# Fitting an antibody Fv to a methyltransferase surface

A tyrosine on one strand of the target, a methyltransferase or possibly one domain of it, lay where both chains of an antibody Fv met the protein. Around it were more aromatic rings, helices bearing charged side chains, and the end of the target chain.

Target sequence: MNEQEITNYVLSLIPKEEKDRVFKQEYCAIGTDFIGFMETYYYLSKIIPKEYTVYDFGCAYNPQCYLFQDHAKFIAVNPEEIDGKEVFKAPNCDFYRMTTKQFLEDIYEKKEKEFAICNYVPNWYKERSIDLVKLNFQNCYTFYPS

Starting Fv: VH: EVQLVESGGGLVQPGGSLRLSCAASGFTLSLEQMSWVRQAPGKGLEWVSVIVSEIIITYADSVKGRFTISRHNSKNTLYLQMNSLRAEDTAVYYCARDLGFLDVWGQGTTVTVSS VL: DIVMTQSPSFLSASVGDRVTITCRASQGRKFRLAWYQQKPGKAPKLLIYAADKLHSGVPSRFSGSGSGTEFTLTISSLQPEDFATYYCQQLSTKLTLTFGQGTKLEIK

The two are predicted to dock like this:
Amino acid sequence: MNEQEITNYVLSLIPKEEKDRVFKQEYCAIGTDFIGFMETYYYLSKIIPKEYTVYDFGCAYNPQCYLFQDHAKFIAVNPEEIDGKEVFKAPNCDFYRMTTKQFLEDIYEKKEKEFAICNYVPNWYKERSIDLVKLNFQNCYTFYPS
Amino acid sequence: EVQLVESGGGLVQPGGSLRLSCAASGFTLSLEQMSWVRQAPGKGLEWVSVIVSEIIITYADSVKGRFTISRHNSKNTLYLQMNSLRAEDTAVYYCARDLGFLDVWGQGTTVTVSS
Amino acid sequence: DIVMTQSPSFLSASVGDRVTITCRASQGRKFRLAWYQQKPGKAPKLLIYAADKLHSGVPSRFSGSGSGTEFTLTISSLQPEDFATYYCQQLSTKLTLTFGQGTKLEIK
């Protein structure tokens, strides 16, 4: 599937009520870069075992959580920059509005079957989320071009 | 200083096996995604394999089932086990740190598969 | 699968020239595209990542750009040390890397 086909597939997984709730926000310019990252999430959803707890650091509006709705748990973390904005939440998804550092210090408890994703997270502060994810998760995928 | 050094290349007969090593210094290899890339004589670059984590490993179709990427965390070393070697596997093999692009490369080690 | 096609395959130019190398991809994402330089007998080295971001230590005469399925590497004023083979590369949807066939840049 190409990028657009995967994006359309993800959107088809989202219940109408969720689309109405989230897309009715004033800002809804989900750019190609936001939706275009779904290729990586799609692939990871097929190869991460279903019994794993999946963590997504820097989840933004979180439509990718629907790709993982058959996994044991999807834990989405994103800081205050989207304060006041709705995010997508599949039934198995818990969302934490906090920084990566805050989540790791205050919420996170290590599990045997866990996988962390840090996909296109900006290096916008000193915490450097990619470094924190690599230090705390043996099984992780990280990507941010500088 | 960040550095990668490959070793283990050599001459091998078709059907034979070799294990390549890639020693890392200046960073913790087990915290990084790592790739092997090869280059046949006079040819372009061909990606071979990546280890993203212990449960996510991907291979090029040309080597799938014959090559195995692995690493030894306490030795800070990446490996490529190559079995059932063919003449078309003749190449310089590079290891590289993989961020979706390859920011650090080793110098390469040469594998020649010939009767 | 992503198919990467570079043009030209071979380029002859003089010191001081402006040089442009093109990479076409069947599916293009600028954040997944990189450019490498390789001199004979040496490992490749990264020049440009994310289509237009200069890697640390790379001279500013190198630049990258692109939109859609077409990306370019530009050398604004060719220097003697720039004669090399250049490769584009993209991260595929299956976390594999795909390289273009290369462009050999020679002194005229």

All structures and binding effects described here were computed, and none was measured. Numbering runs sequentially along each chain rather than by an antibody scheme. Binder residues carry a VH or VL label, and unlabelled residues belong to the target.

That tyrosine was Y141, and at the start VH Q33, VH V52 and VL L95 rested against it. A script chose the substitutions, and each mutant was compared with the template, meaning the best design up to that point.

## CDR-H1 and the K134 helix

The first substitution, VH L31R, put a long, charged side chain in place of a leucine that lay against K134. It was predicted to stabilize the complex, and the mutant became the template. The arginine only grazed K134 and L135, while VL R29 gained a contact with I35 elsewhere. A polar residue may suit this position better than a hydrophobic one, though the local contacts did not explain the gain.

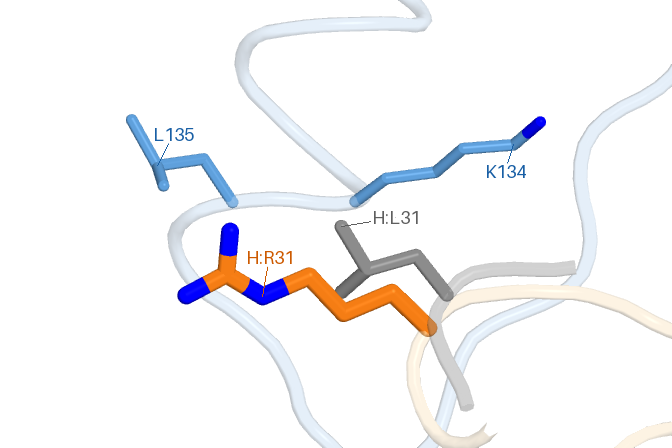
VH L31R beside K134 and L135, with the old side chain in gray, the new one in orange and target residues in blue. In every panel, a dashed line is a polar contact in that particular model; the description keeps to bonds found in a majority of the models.

Next, VH R31W exchanged that arginine, with its light touch on K134 and L135, for tryptophan. The mutant was predicted to bind more weakly, so arginine stayed. The model could not place this Fv reliably, leaving no new contacts to read. With arginine ahead of both leucine and tryptophan, the position seemed to favor a flexible side chain that is comfortable in water.

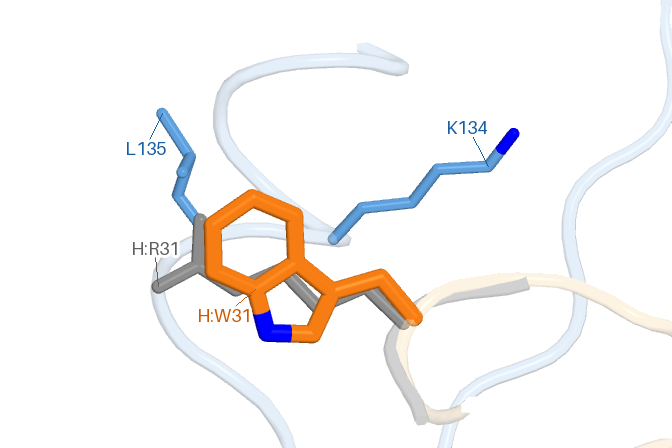
VH R31W with target residues K134 and L135.

## CDR-H3 and the target's tail

VH F101A cut back to a methyl group the phenylalanine that leaned on P145, near the end of the target chain. The change was predicted to be damaging and was dropped. No dependable binding geometry emerged. Aromatic rings often stack favorably on proline, and losing that surface was the likely cost.

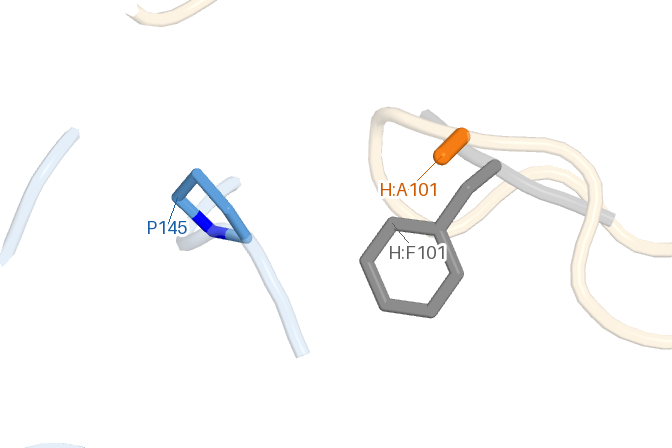
VH F101A next to the target's P145.

In the same loop, VH L99Y introduced a tyrosine where leucine had just brushed K134 and F143. By the model, this mutant was less likely to bind, and leucine was kept. Its placement on the target was uncertain. Sparse contact need not mean spare room, and the rigid ring may have crowded the target or the loop itself.

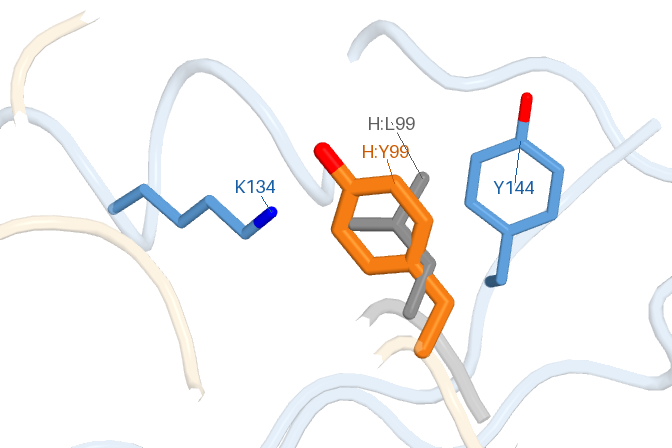
VH L99Y, shown with K134 and Y144.

## CDR-H2 and the light-chain loops

VH I55W enlarged a CDR-H2 isoleucine that nestled against the rings of Y52 and F115. It was predicted to destabilize the complex severely, and the template stood. The model found no convincing arrangement of the partners. Tryptophan is hydrophobic too, so its size and flat shape were the more plausible problems.

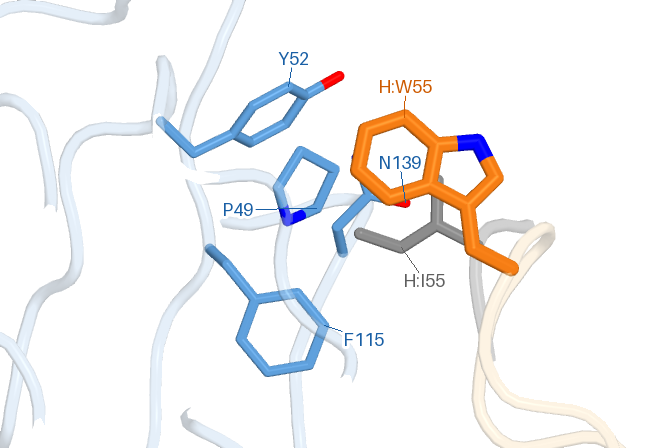
VH I55W among P49, Y52, F115 and N139.

Over in CDR-L3, VL K94R swapped one positive residue for another at a position that lay along Y43. The substitution was predicted to be tolerated, with no clear gain, so the template retained lysine. Arginine preserved the packing and added a hydrogen bond from its backbone to Y43, while VL F31 lost a contact with F34. These changes may have offset each other, or both may have mattered little.

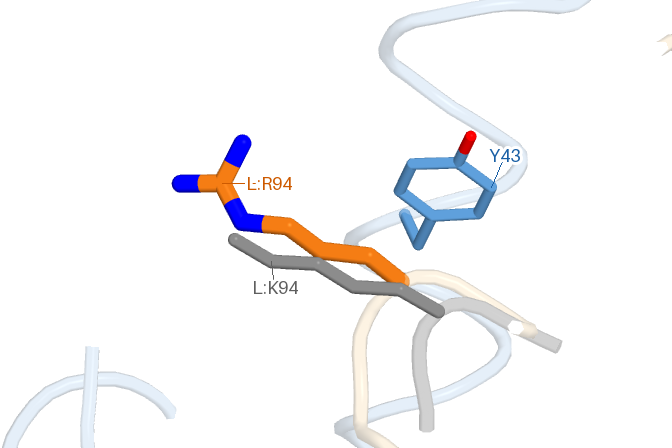
VL K94R alongside the target's Y43.

Back in CDR-H2, VH S53L replaced a small serine that sat against N139 with a branched hydrophobic residue. The mutant was predicted to bind far more weakly and was set aside. Its contacts could not be assigned with confidence. Leucine probably needed more space than the site offered, and it had no hydroxyl to pair with the asparagine's amide.

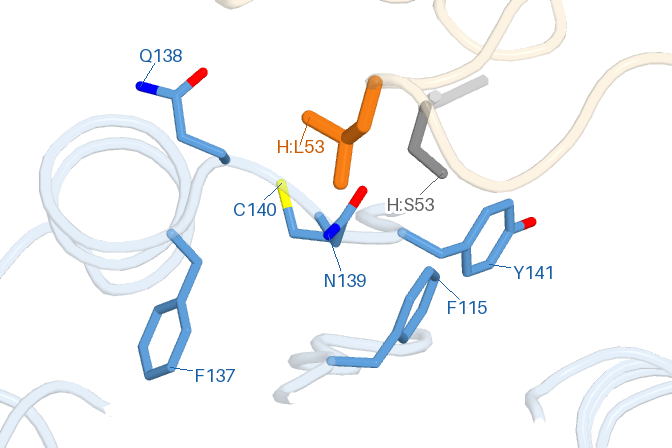
VH S53L laid onto the earlier design's pose, with F115 and the stretch from F137 to Y141.

VH I55R brought a charge to the isoleucine position beside Y52 and F115. By the model, binding became much less likely, and isoleucine again remained. There was no trustworthy structure to inspect, but burying a charged group among hydrophobic residues is generally costly. Together with the tryptophan result, this suggested a need for a side chain both compact and nonpolar.

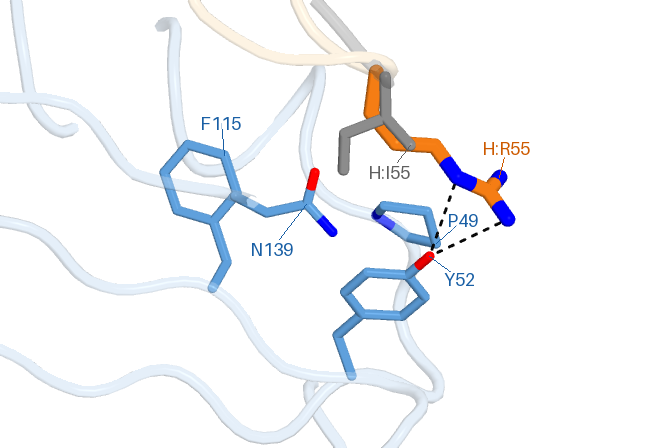
VH I55R with P49, Y52, F115 and N139 around it.

In CDR-L2, VL A50F added a phenyl ring to an alanine that touched P145. This was predicted to destabilize the complex, so it was not carried forward. The binding mode was left unresolved. With VH F101 and VL Y49 already near that proline, there may have been no room for another ring.

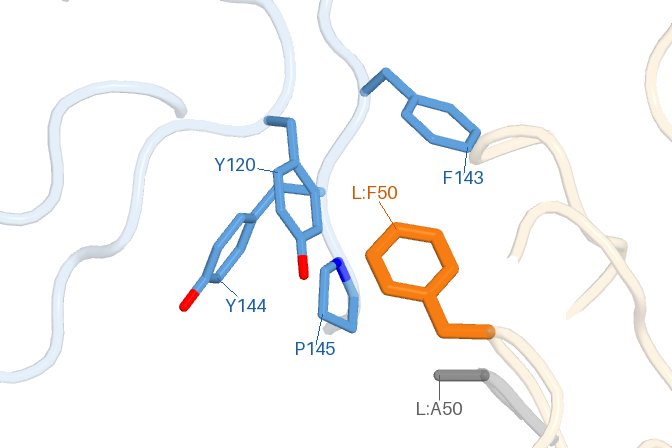
VL A50F near Y120, F143, Y144 and P145.

VL L95Y altered the CDR-L3 leucine that bridged Y43, on a helix, and Y141, on a strand. The substitution was predicted to be highly damaging, and the template kept its leucine. The model did not settle on a reliable complex. A longer, flatter side chain with a polar tip probably fitted poorly between the target's tyrosines.

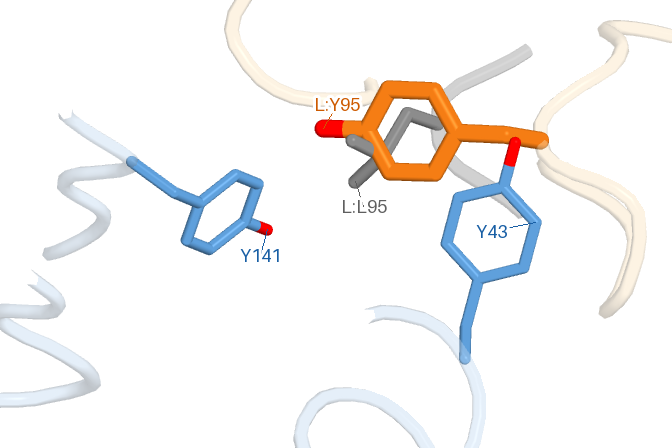
VL L95Y with the target tyrosines Y43 and Y141.

## Around Y141 and Y43

VH V52I added a single carbon to the CDR-H2 valine resting on Y141. The mutant was predicted to bind more tightly and became the template, now carrying VH R31 and VH I52. Isoleucine met the same tyrosine that valine had. It presumably filled the space against the ring more completely while keeping valine's branching close to the backbone.

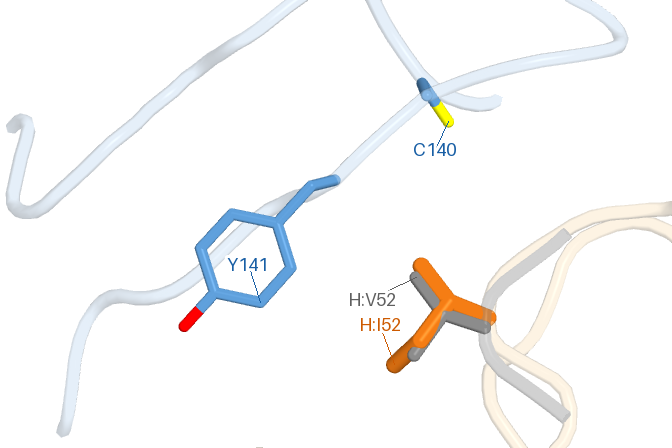
VH V52I beside C140 and Y141.

In CDR-L3, VL T93F put phenylalanine in place of a threonine that both touched E39 and hydrogen-bonded to it. The exchange was predicted to be advantageous and joined the template. The hydrogen bond was gone, but the ring lay against E39 and reached Y43 as well, and elsewhere VH E32 gained packing with K134. The added aromatic contact probably outweighed a polar bond that water could replace.

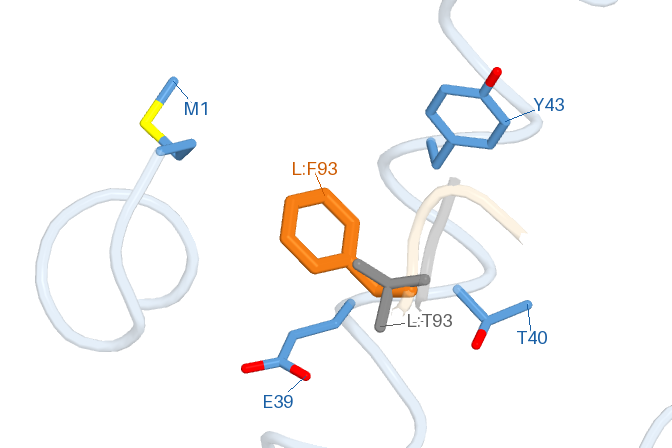
VL T93F with M1, E39, T40 and Y43.

One position along, VL K94W substituted tryptophan for the lysine lying on Y43. Weaker binding was predicted, and lysine stayed. Tryptophan still contacted Y43, and VH T58 even gained a hydrogen bond to that tyrosine, so the contacts did not account for the decline. Since lysine and arginine performed alike, flexibility or positive charge may have mattered here.

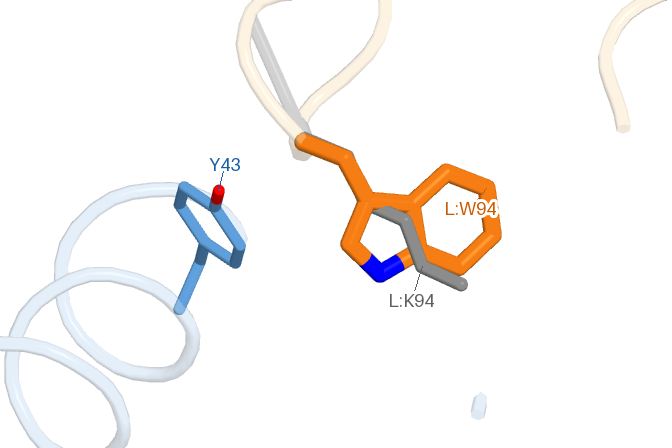
VL K94W against the target's Y43.

## Polar contacts at S146 and K134

VL Y49E changed a framework tyrosine that touched P145 and S146 and hydrogen-bonded to the S146 backbone. The predicted effect was neutral, which left the template unchanged. Glutamate maintained those interactions and added a hydrogen bond to S146, while VH F101 picked up a contact with F143. The ring therefore seemed dispensable, and the cost of drawing a charge out of water may have cancelled the benefit of the new bond.

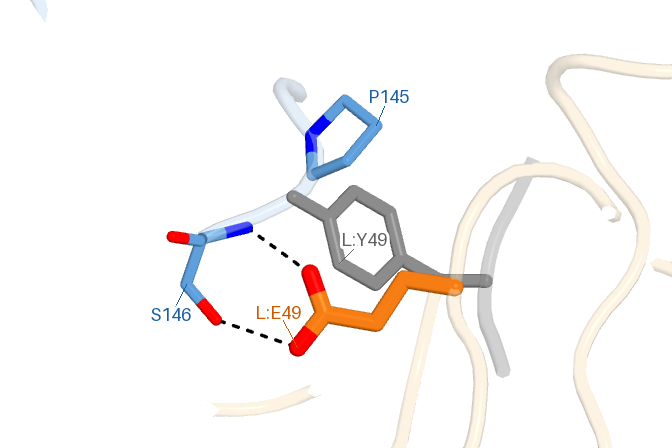
VL Y49E next to P145 and S146.

In CDR-H1, VH E32W placed tryptophan where a glutamate had packed against K134 and formed a salt bridge with it. This was predicted to be damaging, so glutamate was retained. Tryptophan made only glancing contact with the lysine. VL R29 gained a salt bridge to D33 and VL F93 a contact with Y42, but these apparently did not make up for the lost charge pair.

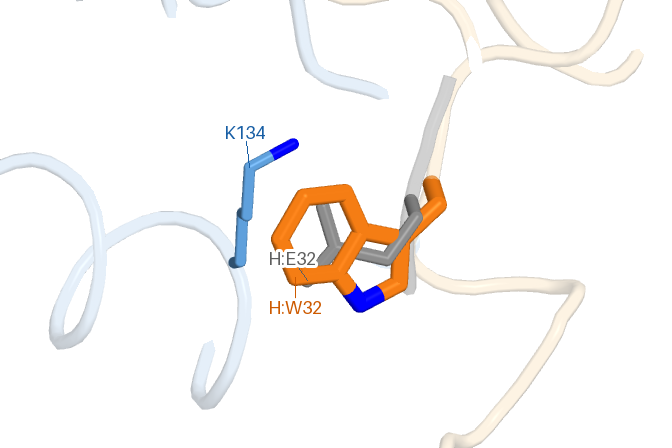
VH E32W beside the target's K134.

## The interface as a whole

The best design overall combined VH L31R, VH V52I and VL T93F. It was predicted to bind far more tightly than the starting Fv, and its interface was modelled with confidence.

Final Fv: VH: EVQLVESGGGLVQPGGSLRLSCAASGFTLSREQMSWVRQAPGKGLEWVSVIISEIIITYADSVKGRFTISRHNSKNTLYLQMNSLRAEDTAVYYCARDLGFLDVWGQGTTVTVSS VL: DIVMTQSPSFLSASVGDRVTITCRASQGRKFRLAWYQQKPGKAPKLLIYAADKLHSGVPSRFSGSGSGTEFTLTISSLQPEDFATYYCQQLSFKLTLTFGQGTKLEIK

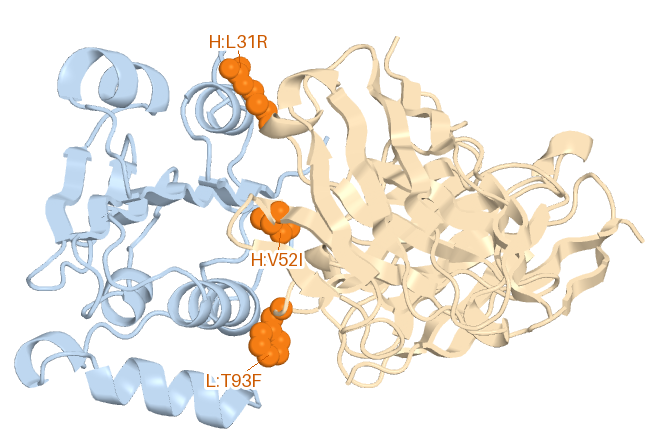
The whole final complex, with the target in pale blue, the binder in pale orange and the side chains that differ from the start as orange spheres.

The predictions favored closely fitted hydrophobic side chains on this target's aromatic residues. That meant isoleucine at VH 52 against Y141, isoleucine at VH 55 against Y52 and F115, and leucine at VL 95 between Y43 and Y141. Phenylalanine was preferred at VL 93, beside E39 and Y43, and at VH 101, which had rested on P145 in earlier models.

Around that core, they favored polar residues: a small serine at VH 53 facing N139, glutamate at VH 32 paired with K134, arginine at VH 31, and lysine or arginine at VL 94. VL 49 accepted either tyrosine or glutamate. VL R29 and VL R32 formed salt bridges with E39 in the final model, although neither was varied.

The predictions argued most strongly against bulkier residues at VH 53, VH 55 and VL 95. They also disfavored new aromatic rings at VH 31, VH 32, VH 99, VL 50 and VL 94. Added size was predicted to help where it extended an existing contact onto or along a target tyrosine, as at VH 52 and VL 93, but a nearby tyrosine alone was not enough.